Student: This site on lumazine-binding protein, from Alphaproteobacteria, mixes small nonpolar side chains with histidines and several positive charges. How does a binder cover the greasy parts while satisfying the polar ones?

The target sequence is: MDEEERAIHAVVETYVAGFNRGNKQLLLHALHPRFVSSGLVDGKLQWDSAEEFASFCAESAPDPDGPVPDWKMETLFISGQTAVVVVRDRWGNRQFHDSLILLKDKGRWQIVFKAFHGLG

The starting minibinder, 73 residues long, is: SRREQQERVVEDLLEEAEEYGDSGEEYYDVLIAAFNDEAGAYQLQEELSALMGREVDREEMKEILDLYLEAVQ

Computed backbone of the complex, before any changes:
Amino acid sequence: MDEEERAIHAVVETYVAGFNRGNKQLLLHALHPRFVSSGLVDGKLQWDSAEEFASFCAESAPDPDGPVPDWKMETLFISGQTAVVVVRDRWGNRQFHDSLILLKDKGRWQIVFKAFHGLG
Amino acid sequence: SRREQQERVVEDLLEEAEEYGDSGEEYYDVLIAAFNDEAGAYQLQEELSALMGREVDREEMKEILDLYLEAVQ
């Protein structure tokens, strides 16, 4: 499955580049329109839409002109037109595990859900 | 033909724009942002190649985006 793995890798790279650069339109290319981001912040689950997450990134990106930070795909599981990916990525000086669910529709993989955990 | 393949892909992109709830012109901003970024362009190239049923290069990607823009204006 080199082709599907390659396509998913490209989507994750775009996602990481988008949120680190604060490029809202770029980030929206990687995200499904019905995307949700969720994770615990101060003990409370956050729920952000694609638009809410992309807008936050555009307002708050720590290094919008810098290179895309290194990231690592810890887990990849592909089942038909679905995929689960866990990535270790970085936002400024903070690292995260992002658990991502992707769907393939009309030849296109997009991230539909993110559950994140800060690695402190 | 090449032009017919490209026009069918543009129709697919117009359907994507409707899913975003944006005008076709607003979706063009998403497409062109990807085209102008190294990571985004690689993703877009994979996507357009899949829709075309063959590999497309950056020149043809731009042709497709130009046809899309023409269709929404």

Tutor: Every structure and outcome here is a computed view of the interface, not a laboratory measurement. At the start, binder Val30, Ala34, Gln43 and Glu47 surround target His29. Binder Glu16, Glu19, Asp37 and Glu47 pair with positive charges, while Tyr20 and Tyr42 lie against the target's surface.

Student: What happens with Tyr27Phe+Glu47Asn?

Tutor: This mutant is predicted to weaken binding. In binder helix 2, Phe27 lacks the hydroxyl that hydrogen-bonds to target Arg108. In helix 3, the shorter Asn47 still touches Arg108 but loses the salt bridge, along with the hydrogen bond to target His29. Either change could be responsible, and neither is kept.

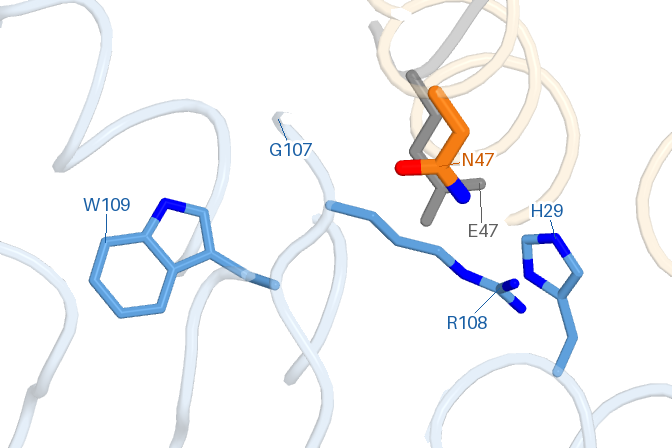
Glu47Asn is shown near target His29 and Arg108, with the old side chain gray, the new one orange and target residues blue. The close-ups each come from a single predicted structure, whose polar contacts are dashed; a bond that most other predictions lack is treated as absent in the text.

Student: And Asp29Ser+Val30His, in helix 2?

Tutor: Predicted binding is about the same, so the parent sequence stays. Binder Ser29 rests against target Gln25. His30 gives up valine's contact with target His29, but touches target Leu28 and hydrogen-bonds to Gln25, perhaps an even trade.

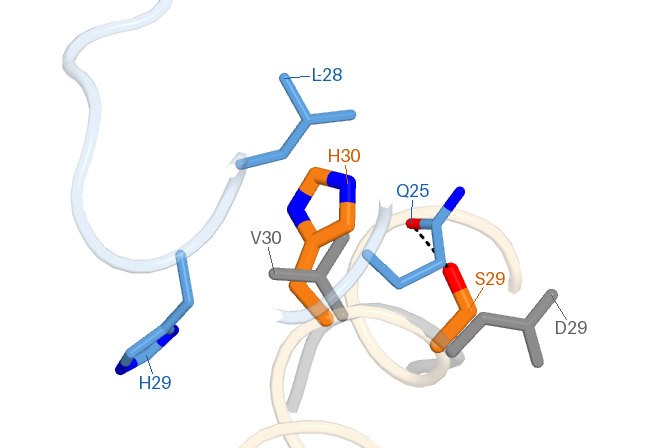
Val30His and Asp29Ser appear with target Gln25, Leu28 and His29.

Student: What about Glu19Asp, in helix 1?

Tutor: It leaves predicted binding essentially unchanged and is not adopted. The shorter acid still forms the salt bridge to target Lys106.

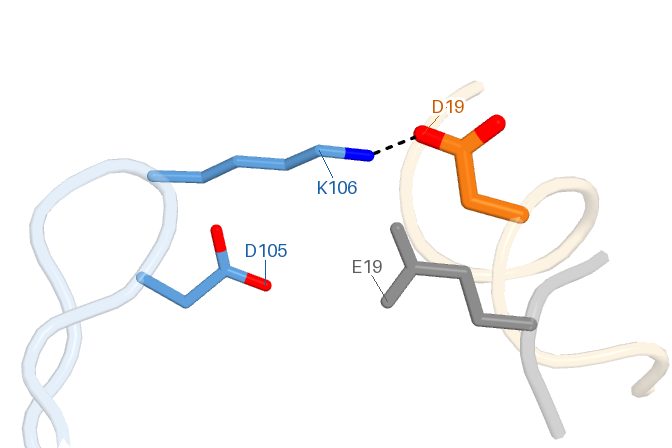
Glu19Asp is drawn beside target Asp105 and Lys106.

Student: What does Glu47Arg do?

Tutor: It is predicted to weaken binding sharply. The modelled complex is too uncertain for new contacts to be read. Plausibly, replacing the acid paired with target Arg108 by a long, positive side chain brings repulsion and crowding.

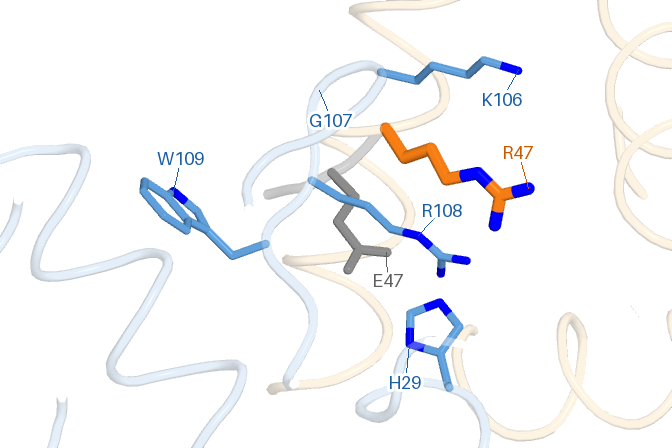
Glu47Arg is shown with target His29, Lys106 and Arg108.

Student: How does Ala34Met+Tyr42Asp fare?

Tutor: Much weaker binding is predicted. Met34, in helix 2, reaches beyond target His29 to Thr14 and Leu26. In helix 3, Asp42 loses the ring that covers target Arg6 and Ala10, and puts a negative charge near target Glu13. That looks unfavorable, but the two changes cannot be separated.

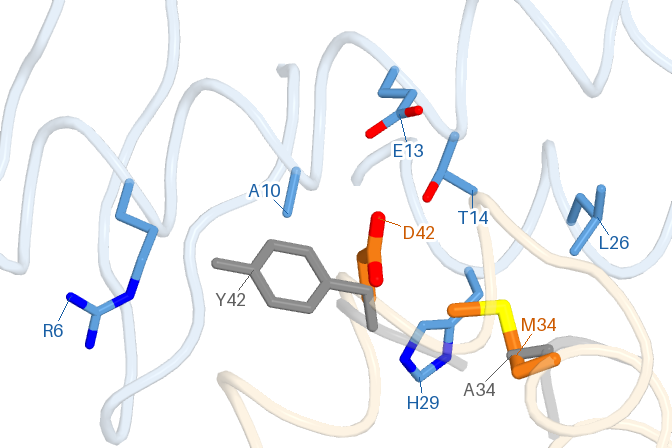
Ala34Met and Tyr42Asp appear among target Arg6, Ala10, Glu13, Leu26 and His29.

Student: And Val30Tyr?

Tutor: This is predicted to weaken binding greatly. The ring lies against target Gln25 and Leu28 instead of His29. The histidine mutant makes a similar shift without penalty, so tyrosine's greater bulk or its lack of a hydrogen bond to Gln25 may matter.

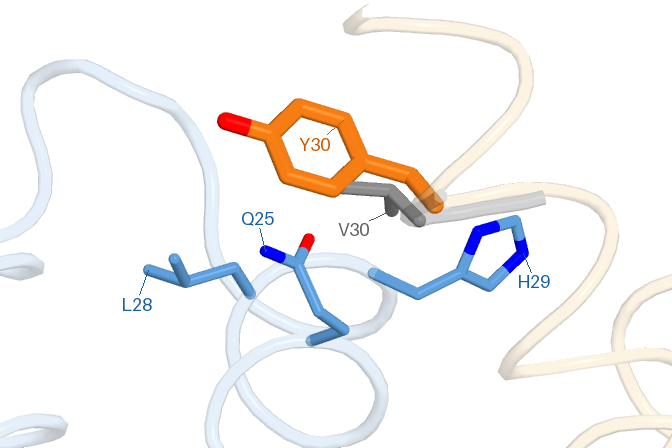
Val30Tyr is drawn with target Gln25, Leu28 and His29.

Student: What about Glu47Gln?

Tutor: It is predicted to strengthen binding, and this mutant becomes the parent sequence. Glutamine gives up the salt bridge, yet still lies against target Arg108 and hydrogen-bonds to target His29. Reach and hydrogen bonding therefore seem more important here than charge, although the contacts do not clearly explain the gain.

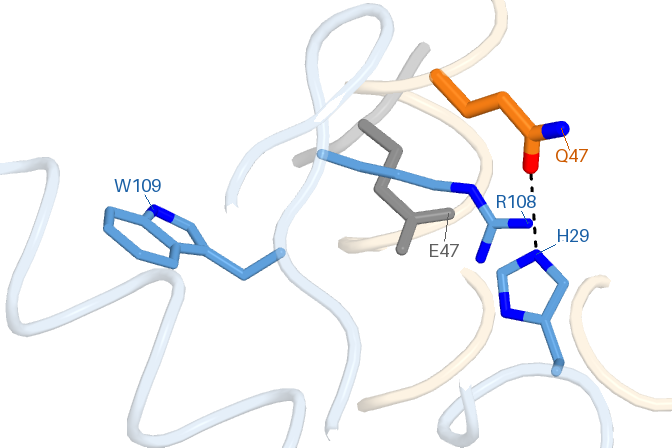
Glu47Gln is shown beside target His29, Arg108 and Trp109.

Student: What comes of Asp29Glu+Gln43Ala?

Tutor: Stronger binding is predicted, so both changes join the parent sequence. Binder position 29 only grazes target Gln25 with either acid. In helix 3, Ala43 loses glutamine's hydrogen bond to target Thr14 and most of its contact with target Ala10 and Val11. Removing a polar group from that nonpolar patch might help, but neither change is tested alone.

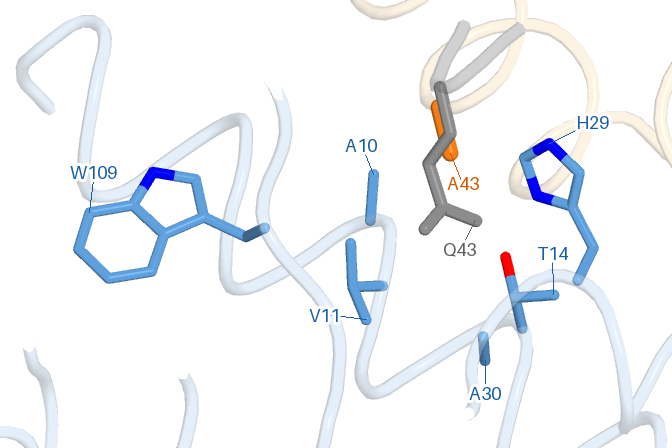
Gln43Ala appears with target Ala10, Val11, Thr14 and His29.

Student: And Glu19Asp+Glu46Val?

Tutor: Predicted binding hardly moves, and neither change is kept. Asp19 preserves the salt bridge to target Lys106. Val46, in helix 3, removes an acid near target Glu3 but makes little contact of its own.

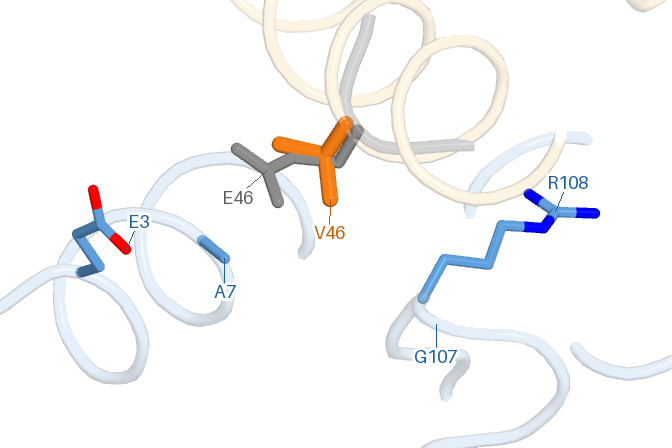
Glu46Val is drawn with target Glu3, Ala7, Gly107 and Arg108.

Student: How about Glu29Leu+Gln47Tyr?

Tutor: The pair is predicted to weaken binding substantially. Binder position 29 remains peripheral, while Tyr47 touches target Arg108 without hydrogen-bonding to target His29. The asparagine mutant also loses that bond, which suggests it matters, though both mutants carry a second change.

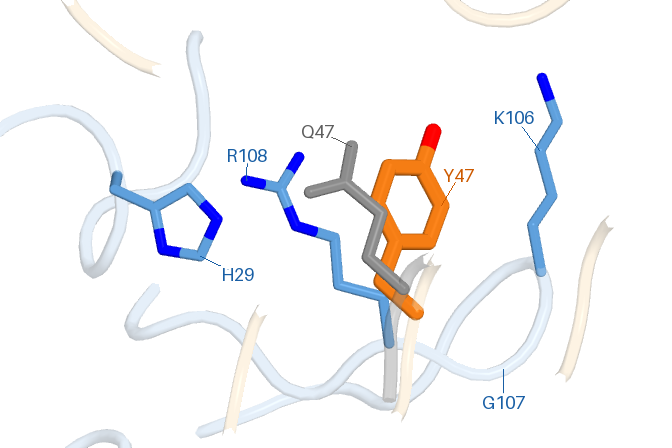
Gln47Tyr is shown near target His29, Lys106 and Arg108.

Student: What does Asp37Tyr+Glu46Val do?

Tutor: Modelled binding weakens considerably. In the loop between helices 2 and 3, Tyr37 trades a salt bridge with target Arg21 for contact with target Ala17 and Leu26. Val46 leaves the neighborhood of target Glu3 and merely brushes Gly107. This mutant alone cannot show which change is costly.

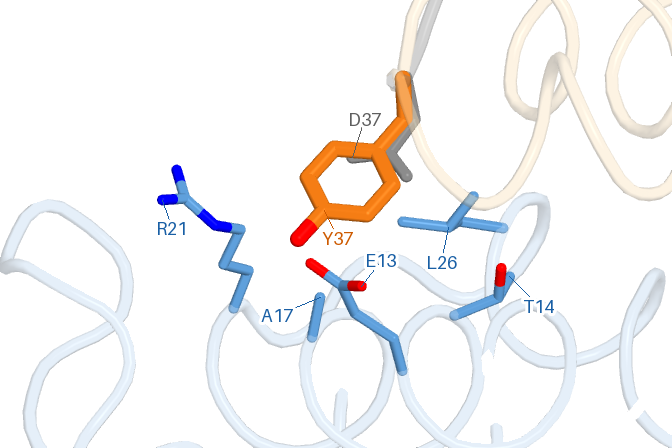
Asp37Tyr appears beside target Ala17, Arg21 and Leu26.

Student: And Ala34Leu+Tyr42Glu?

Tutor: A large loss of binding is predicted. Leu34 adds contact with target Leu26, but Glu42 loses tyrosine's hydrogen bond and packing with target Arg6 and scarcely reaches Ala10. Again a larger residue 34 comes with an acidic residue 42, so either could be at fault.

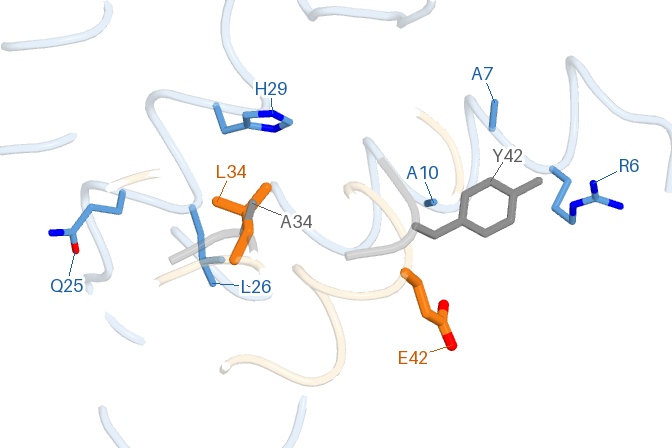
Ala34Leu and Tyr42Glu are drawn with target Arg6, Ala10, Leu26 and His29.

Student: What about Leu31Phe+Ala43Leu?

Tutor: Together they are predicted to weaken binding markedly. Binder Phe31, in helix 2, stays at the margin of the interface. Leu43 presses on target Ala10, Val11 and His29, which alanine only skims, while binder Tyr20 swaps its hydrogen bonds to target Arg108 and Gln110 for bonding to His32. The added bulk may shift how the binder sits.

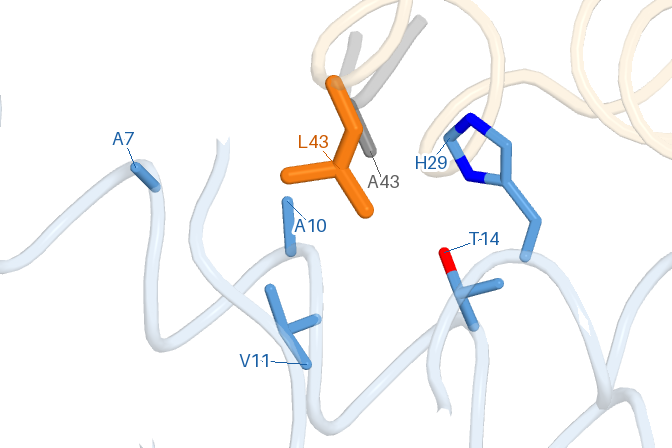
Ala43Leu is shown among target Ala10, Val11, Thr14 and His29.

Student: What does Asp37Tyr do alone?

Tutor: Predicted binding holds level, so the parent sequence stays. The ring's contact with target Ala17, Arg21 and Leu26 apparently offsets the lost salt bridge. Since Glu46Val also appears in a neutral mutant, the earlier penalty seems to belong to the combination, for reasons the contacts leave unclear.

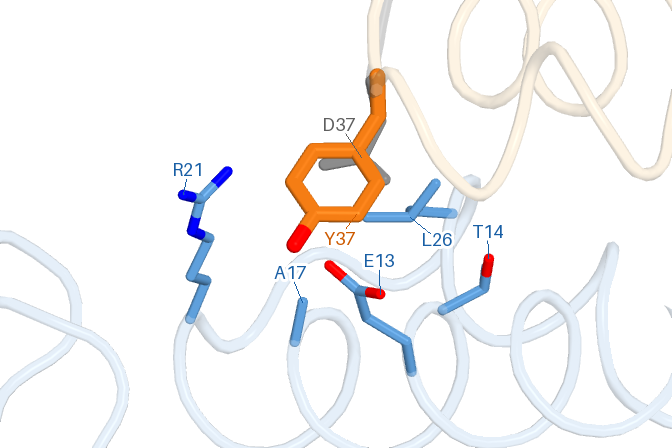
Asp37Tyr is drawn near target Thr14, Ala17, Arg21 and Leu26.

Student: How does Leu31Phe+Leu44Glu fare?

Tutor: It is predicted to weaken binding severely. Both binder leucines lie at the fringe of target His29, and the mutant has no reliable modelled placement. A charge at position 44 might disturb packing between the binder's helices, but Phe31 could also contribute.

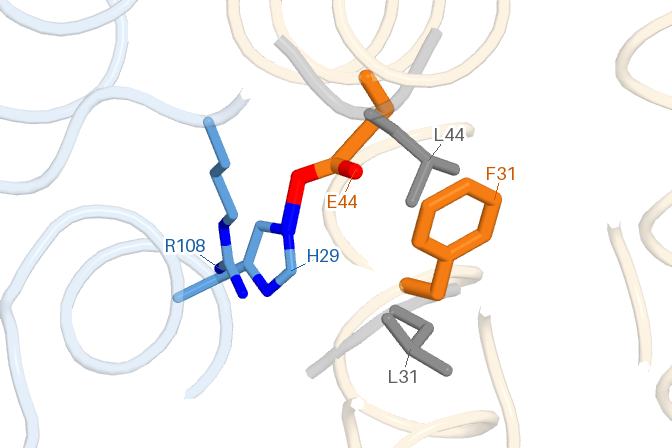
Leu44Glu and Leu31Phe appear with target His29 and Arg108.

Student: And Glu19Asp on the current parent sequence?

Tutor: No real difference in binding is predicted, and Glu19 stays. This time aspartate loses the salt bridge to target Lys106, suggesting that the pairing contributes little.

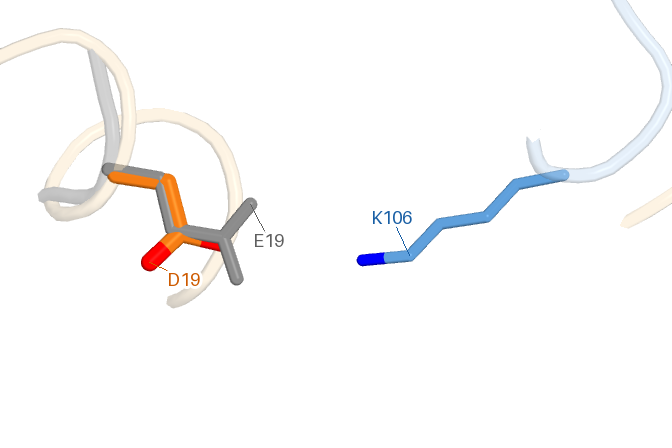
Glu19Asp is shown beside target Lys106.

Student: What about Ala33Tyr, in helix 2?

Tutor: Binding is expected to weaken a great deal. Alanine nestles against target Gln25 and Leu26, whereas tyrosine meets target Asn23 and Gln25. Binder Val30 also loses contact with Gln25, so the ring may be pushing the helix away.

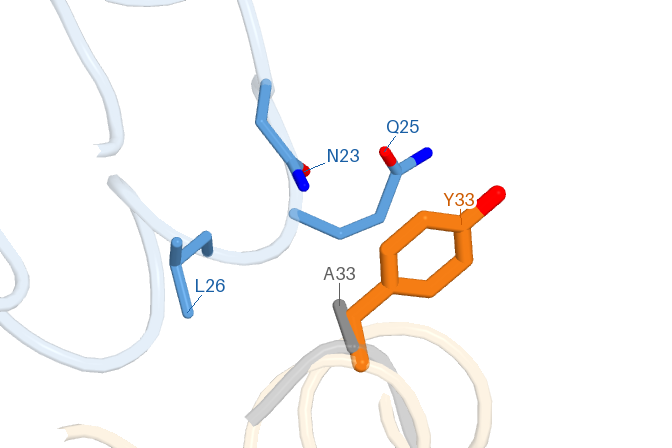
Ala33Tyr is drawn with target Asn23, Gln25 and Leu26.

Student: What comes of Asp22Met+Asp37Tyr?

Tutor: This mutant is predicted to strengthen binding and becomes the parent sequence. In the loop after helix 1, Asp22 has no lasting target contact, but the flexible, nonpolar Met22 reaches target Leu28. Tyr37 again covers target Ala17, Arg21 and Leu26. Because Asp37Tyr alone is neutral, methionine appears to supply the gain, at least alongside that tyrosine.

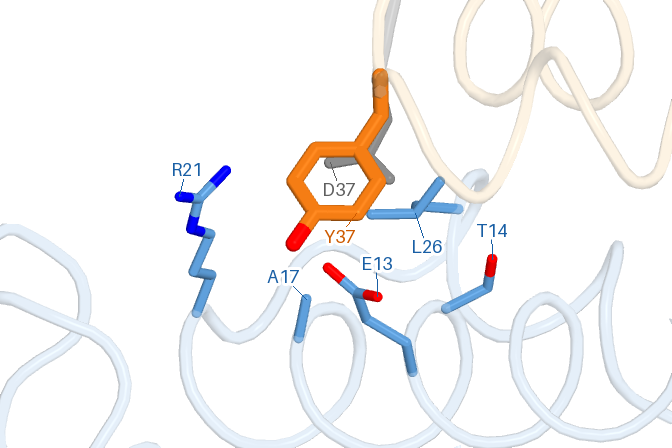
Asp37Tyr appears among target Ala17, Arg21 and Leu26.

Student: And Ala33Leu?

Tutor: It is predicted to weaken binding drastically, with no dependable structure from which to read contacts. As with tyrosine, the space beside target Gln25 and Leu26 seems too tight for a large side chain.

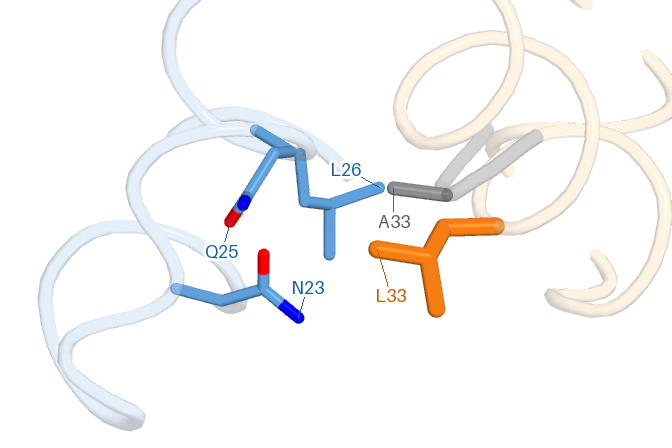
Ala33Leu is shown with target Asn23, Gln25 and Leu26.

Student: Which design comes out best overall?

Tutor: The one carrying Asp22Met+Asp29Glu+Asp37Tyr+Gln43Ala+Glu47Gln. It is predicted to bind far more strongly than the start, with a confidently modelled interface.

Its sequence is: SRREQQERVVEDLLEEAEEYGMSGEEYYEVLIAAFNYEAGAYALQEQLSALMGREVDREEMKEILDLYLEAVQ

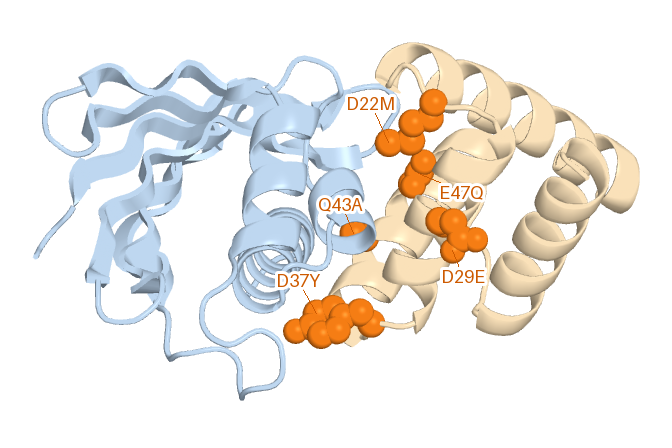
The whole final complex shows the target in pale blue and the binder in pale orange, with side chains that differ from the start as orange spheres.

Student: So what does this target want from a binder?

Tutor: The predictions favor compact side chains facing target Gln25, Leu26 and His29: valine at binder position 30, alanine at 33 and, on evidence from paired changes only, alanine at 34 and 43. At 47 they favor glutamine, which hydrogen-bonds to target His29 while lying against Arg108.

Around that center they favor larger groups, with Met22 on target Leu28 and probably Tyr42 across target Arg6, Ala7 and Ala10. Binder Tyr20 hydrogen-bonds to target Gln110, and binder Glu16 and Tyr27 engage target Arg108, though none of these is tested alone. Position 19 accepts either acid, and 37 takes aspartate or tyrosine, depending on the accompanying changes.

The predictions argue against bulk at 33, tyrosine at 30 and arginine at 47. They also disfavor combining a larger residue 34 with an acid at 42, Phe31 with Leu43 or Glu44, and Tyr37 with Val46.